# Shaping an antibody interface against a DUF2829 protein

The target, a DUF2829 domain-containing protein from Eubacteriales: MQQVLIIPVLLEERRMRPYSTYLSYKNIEQRMIHMTFEQILPELKAGKKVIRNGWSGAELYVKLVGEGQHDGEKLNPYFLINVSGEGYTVFSPTVCDILADDWKIIE

The starting antibody Fv: VH: QVHLVQSGAEVKKPGASVKVSCKASGYTFTNAEMHWVRQAPGQRLEWMGWIDLEDGIIRYSQKFQDRVTITRDTSASTAYMELSSLRSEDTAVYYCALNIFYGSGTISVIWGQGTMVTVSS VL: DIVMTQSPDSLAVSLGERATINCKSSQNLLNPITGRQKLAWYQQKPGQPPKLLFYWASNRASGVPDRFSGSGSGTDFTLTISSLQAEDVAVYYCHQSLTGLDTFGGGTKVEIK

Heavy- and light-chain residues carry the prefixes H: and L:, target residues have none, and numbering is sequential along each chain.

The site centres on target segments W55–Y61 and I81–T89. Initially, H:E33 hydrogen-bonds to S84 and the G85 backbone, H:F101 lies across G85–G87, and L:R36 and L:K38 form salt bridges with E86. All structures and binding outcomes here are computed, not measured. Each variant is built from and compared with the reference, the best design so far.

## The heavy-chain face and CDR-L1

Given H:E54F/H:F101K, the binder will likely bind far worse. In the reference, H:E54 hydrogen-bonds to Y88 and H:F101 covers a glycine-rich stretch. Lysine may cover that exposed backbone less well than a flat ring, but the variant has no reliable pose, and either mutation could be responsible.

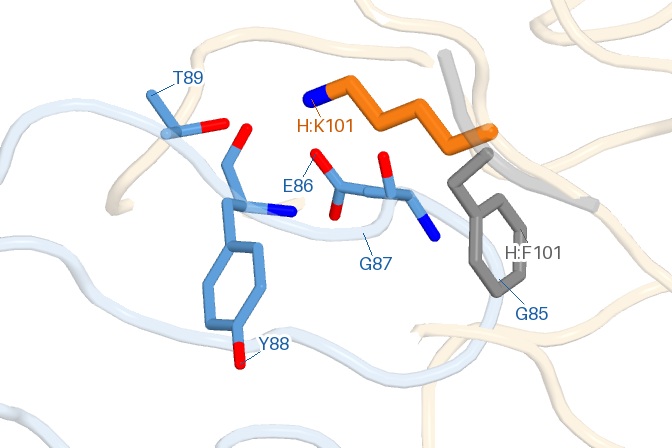
H:F101K overlaid on the reference pose near G85–T89, with the old side chain gray, the new orange and target residues blue. These views use one predicted model apiece and draw its polar contacts as dashes; the discussion ignores those that don't recur across predictions.

H:N31W/H:D55V has a roughly neutral influence on predicted binding. H:W31 still rests against Y88 but loses the backbone hydrogen bond and the G87 contact. H:V55 trades a K49 salt bridge and a Y61 hydrogen bond for packing against those residues, suggesting that these polar contacts are replaceable.

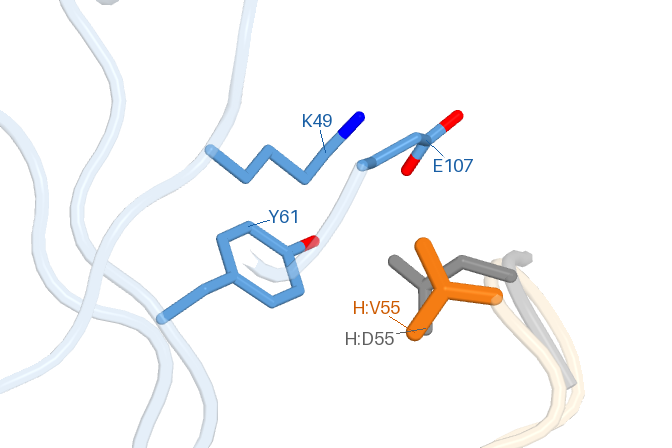
H:D55V beside K49, Y61 and E107.

Note on H:E33T/H:F101R: predicted binding goes down. The variant cannot be placed confidently. Threonine may be too short to reproduce glutamate's bonds to S84 and G85, while arginine puts a flexible cation where the ring sat.

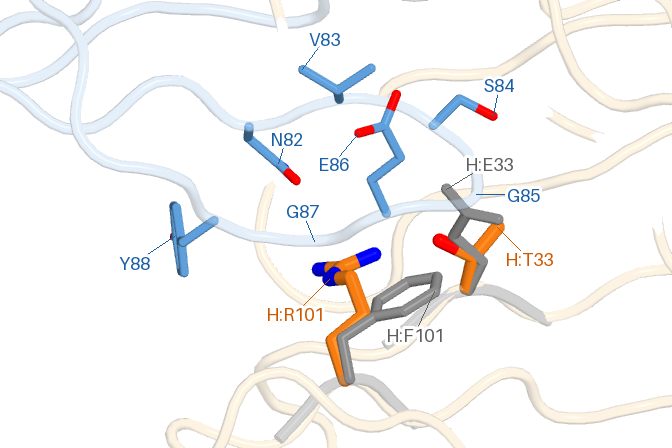
H:E33T/H:F101R overlaid on the reference pose near N82–Y88.

Between the reference and H:D55T/L:I33V, the better predicted binder is the reference, by far. H:D55 engages K49 and Y61, and L:I33 leans on W55 and E59. With no trustworthy variant pose, the contacts do not explain so large a loss.

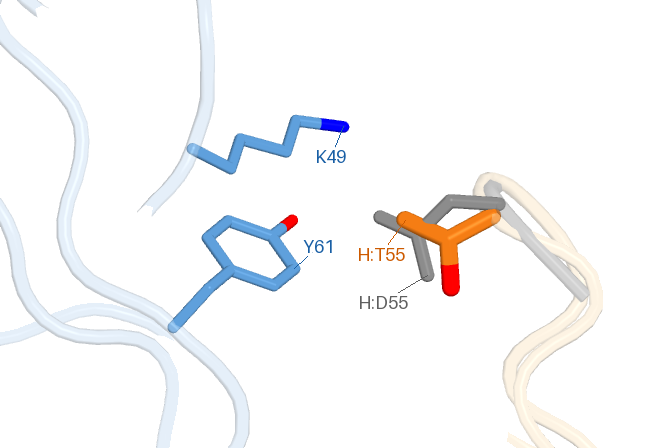
H:D55T overlaid on the reference pose beside K49 and Y61.

## Around the target's S56–E59 loop

The predicted effect of H:G103S/L:L98G on binding is an improvement, making this the reference. L:L98 only grazes S56 and A58, whereas L:G98 hydrogen-bonds to S56 through its backbone. L:I33 gains packing against I81 and F91, although hydrogen bonds to Y88, S84 and E86 disappear elsewhere. Glycine may let CDR-L3 settle differently. Neither H:G103 nor H:S103 steadily contacts the target, but an indirect contribution remains possible.

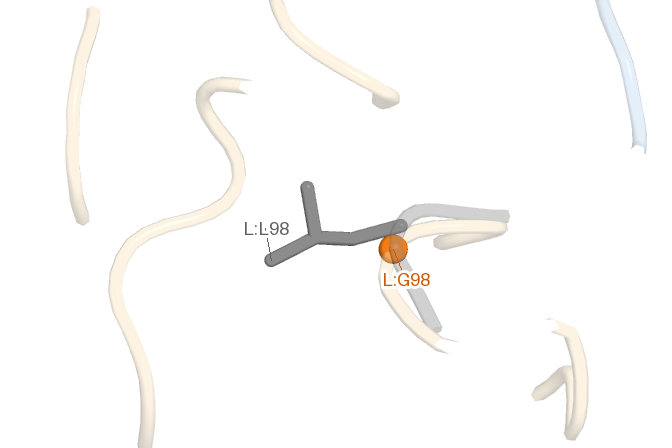
L:L98G, with no target residue close enough to draw.

For binding, L:N31L/L:S97Q is predicted to be beneficial, and both mutations carry forward. L:L31 exchanges asparagine's hydrogen bond to E59 for packing on A58, whose methyl group suits a nonpolar neighbour. L:Q97 brushes A58 and S84, as serine does, and also G85. The gain comes despite losing the K49 salt bridge, I81 packing and a T89 hydrogen bond, so the contacts explain it only partly.

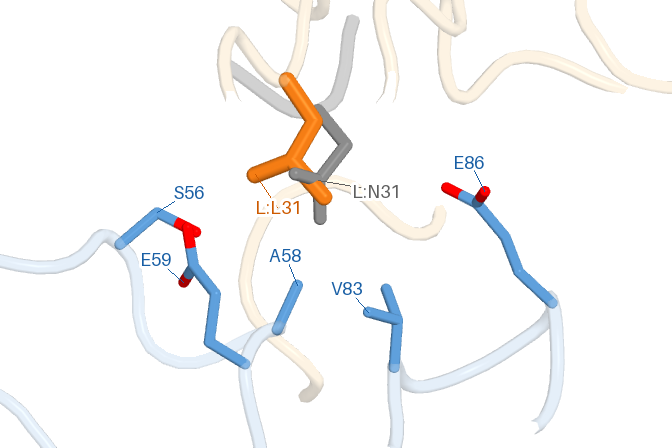
L:N31L among S56, A58, E59, V83 and E86.

Given H:N99L/L:T99N, the binder will likely bind about as well, so the reference stays. H:L99 loses a faint G85 contact, and L:N99 replaces a backbone hydrogen bond to A58 with glancing contacts along S56–A58. Neither original contact appears essential.

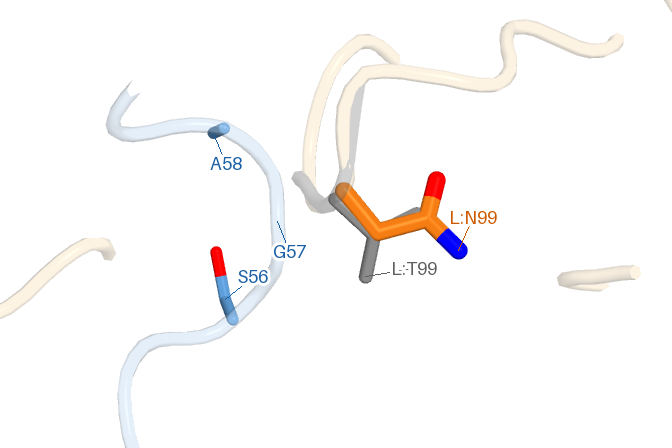
L:T99N beside S56, G57 and A58.

H:R59E/L:G98D strongly disfavors predicted binding. In the reference, H:R59 skims L60 and L:G98 bonds to S56; the variant finds no convincing pose. Both mutations make the binder more negative, which may suit a site containing E59 and E86 poorly.

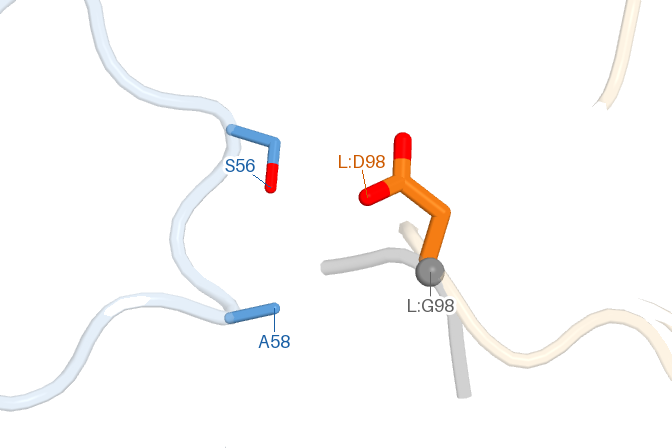
L:G98D overlaid on the reference pose beside S56 and A58.

## The S84–Y88 stretch and the Y61 edge

With H:N31L/H:N99H, predicted binding stays about level, and the reference stands. H:L31 keeps the Y88 packing and adds G87, while H:H99 loses the light touch on G85. The salt bridge from H:D55 to K49 returns without a clear net benefit.

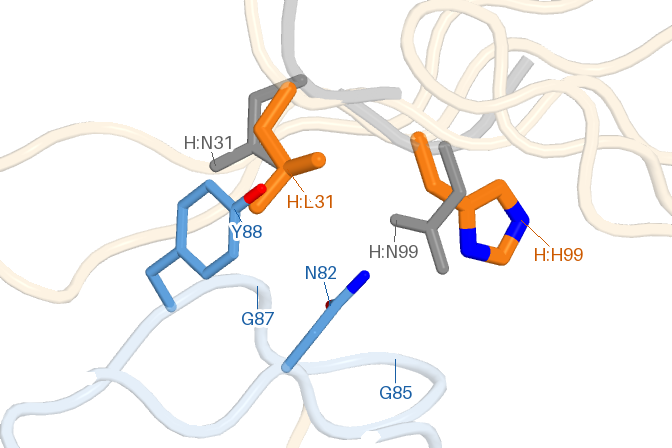
H:N31L/H:N99H near N82, G85, G87 and Y88.

Of the reference and H:N31V/L:K38G, the reference is expected to bind far better. The variant has no dependable pose, but glycine cannot supply the side chain with which L:K38 pairs with E86 and bonds to the S84 backbone. That seems the likelier cause, since H:N31, against Y88, tolerates other replacements.

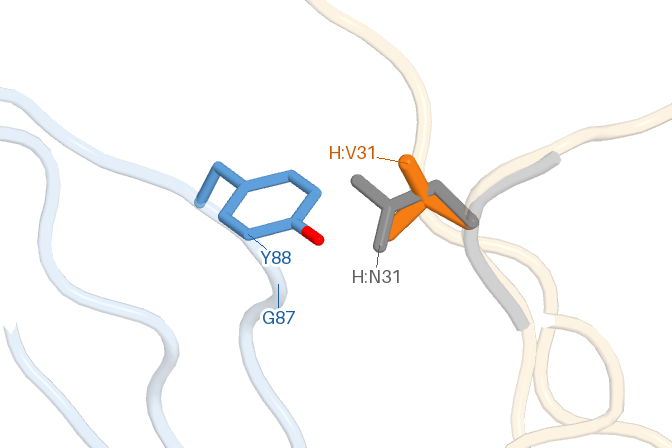
H:N31V overlaid on the reference pose beside G87 and Y88.

The effect of H:E33P/H:D55S on predicted binding is a large reduction. H:P33 rests on G85 but loses glutamate's S84 packing and G85 hydrogen bond. H:S55 scarcely reaches Y61, which aspartate both packs against and bonds to. The pose shifts, perhaps because these anchors are gone or because proline distorts the backbone.

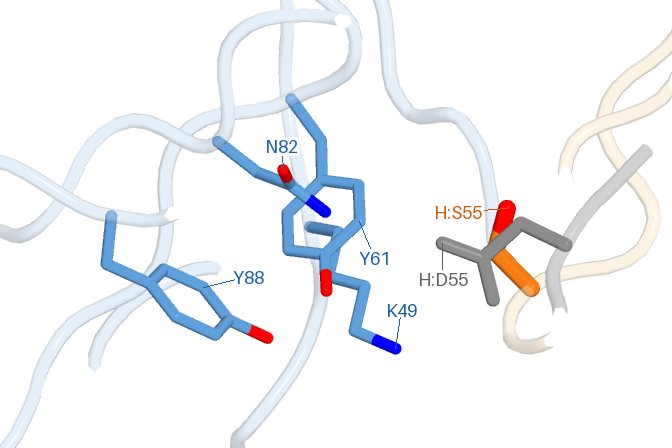
H:D55S near K49, Y61, N82 and Y88.

For binding, H:D55E/L:G98M is predicted to be about neutral and is not kept. The longer H:E55 retains Y61 packing and forms a salt bridge with K49, but loses the Y61 hydrogen bond and approaches the like-charged E107. L:M98 keeps the S56 bond, adding S56 packing and a backbone bond to A58. Gains and costs may cancel, and the S56 bond evidently does not require glycine.

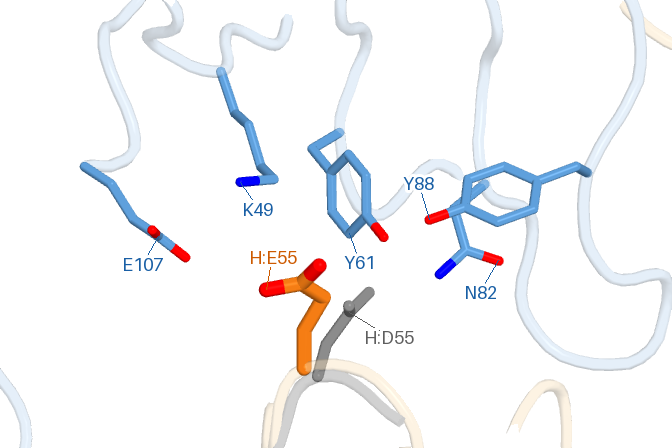
H:D55E among K49, Y61, N82, Y88 and E107.

## CDR-L1 and the heavy-chain contacts around S84

Given H:F101L/L:L31F, the binder will likely bind far worse. No reliable pose emerges. Leucine may cover G85–G87 less well than the ring it replaces, and phenylalanine may crowd the space where L:L31 meets A58.

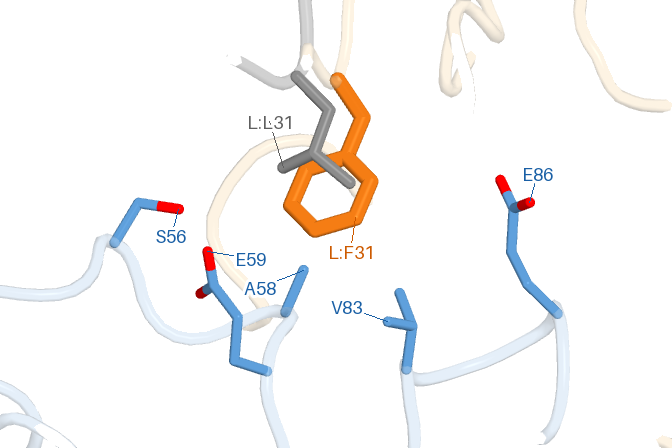
L:L31F among S56, A58, E59, V83 and E86.

H:D52N/L:I33T favors predicted binding and becomes the reference. L:T33 loses isoleucine's F91 contact but keeps W55 and E59 packing and adds a hydrogen bond to E59, a natural partner for a hydroxyl. H:N52 gives up the N82 hydrogen bond and only grazes L60 and N82. Meanwhile, H:E33 and H:W50 gain bonds to S84, and H:E54 settles against Y88. Removing a charge from the acidic CDR-H2 may help, though neither mutation is tested alone.

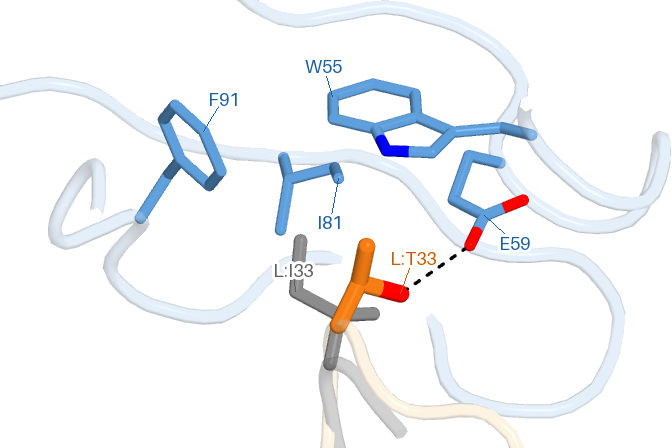
L:I33T among W55, E59, I81 and F91.

Note on H:E33Q/L:T33A: predicted binding falls. H:Q33 keeps the S84 hydrogen bond but loses S84 packing and the G85 bond. L:A33 merely brushes E59 and I81, giving up threonine's packing and hydrogen bond. Either loss could matter.

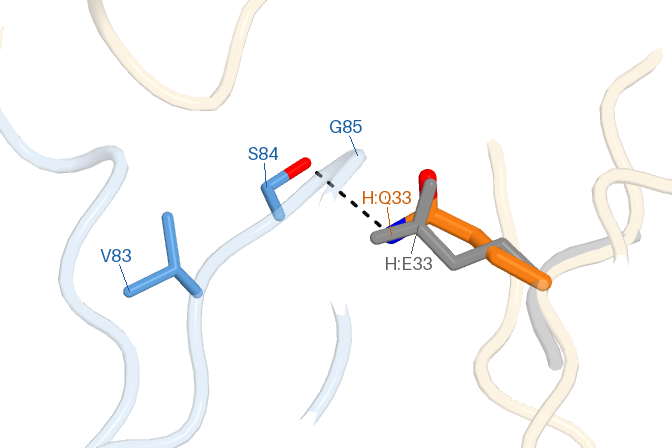
H:E33Q beside V83, S84 and G85.

Between the reference and H:E33V/H:I107F, the predictions strongly prefer the reference. The variant's placement is uncertain. Valine's side chain cannot make glutamate's bonds to S84 and G85, and a bulky ring may fit poorly where H:I107 just reaches G85.

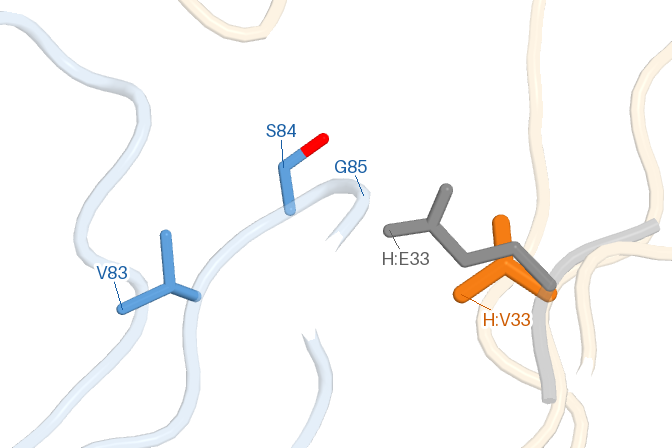
H:E33V overlaid on the reference pose beside V83, S84 and G85.

## The whole interface

The best design carries H:D52N/H:G103S/L:N31L/L:I33T/L:S97Q/L:L98G. It has a confidently modelled interface and is predicted to bind far better than the start.

Its sequence: VH: QVHLVQSGAEVKKPGASVKVSCKASGYTFTNAEMHWVRQAPGQRLEWMGWINLEDGIIRYSQKFQDRVTITRDTSASTAYMELSSLRSEDTAVYYCALNIFYSSGTISVIWGQGTMVTVSS VL: DIVMTQSPDSLAVSLGERATINCKSSQNLLLPTTGRQKLAWYQQKPGQPPKLLFYWASNRASGVPDRFSGSGSGTDFTLTISSLQAEDVAVYYCHQQGTGLDTFGGGTKVEIK

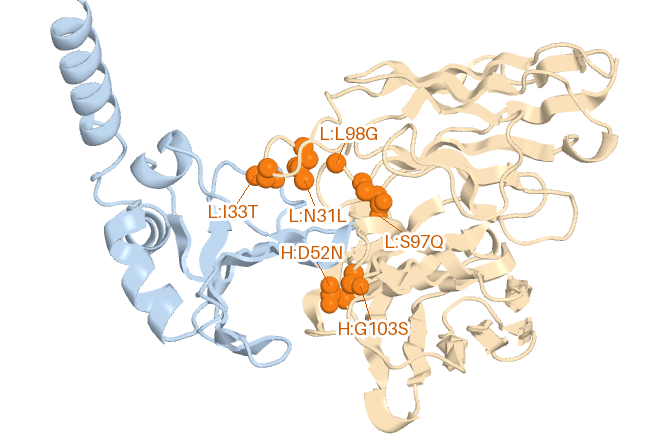
The final complex, with the target pale blue, the binder pale orange and mutated side chains as orange spheres.

The predictions favor a binder that holds S84–G87 from several sides: glutamate at H:33 bonding to S84 and G85, aromatic rings at H:50 and H:101, and the cations L:R36 and L:K38 around E86, supported by L:T34 and L:W56. Every variant altering H:E33, H:F101 or L:K38 fares worse, although each includes a second mutation.

Along W55–E59, they favor leucine at L:31 against A58, a small hydroxyl-bearing side chain at L:33 for E59, and a backbone at L:98 that reaches S56, as with glycine or methionine. These preferences are inferred from paired mutations. H:31 and H:99 appear more permissive, and the K49 salt bridge seems optional.

The predictions argue against stripping the partners of S84–G87, adding bulk at L:31 while removing the H:101 ring, or placing acids at both H:59 and L:98.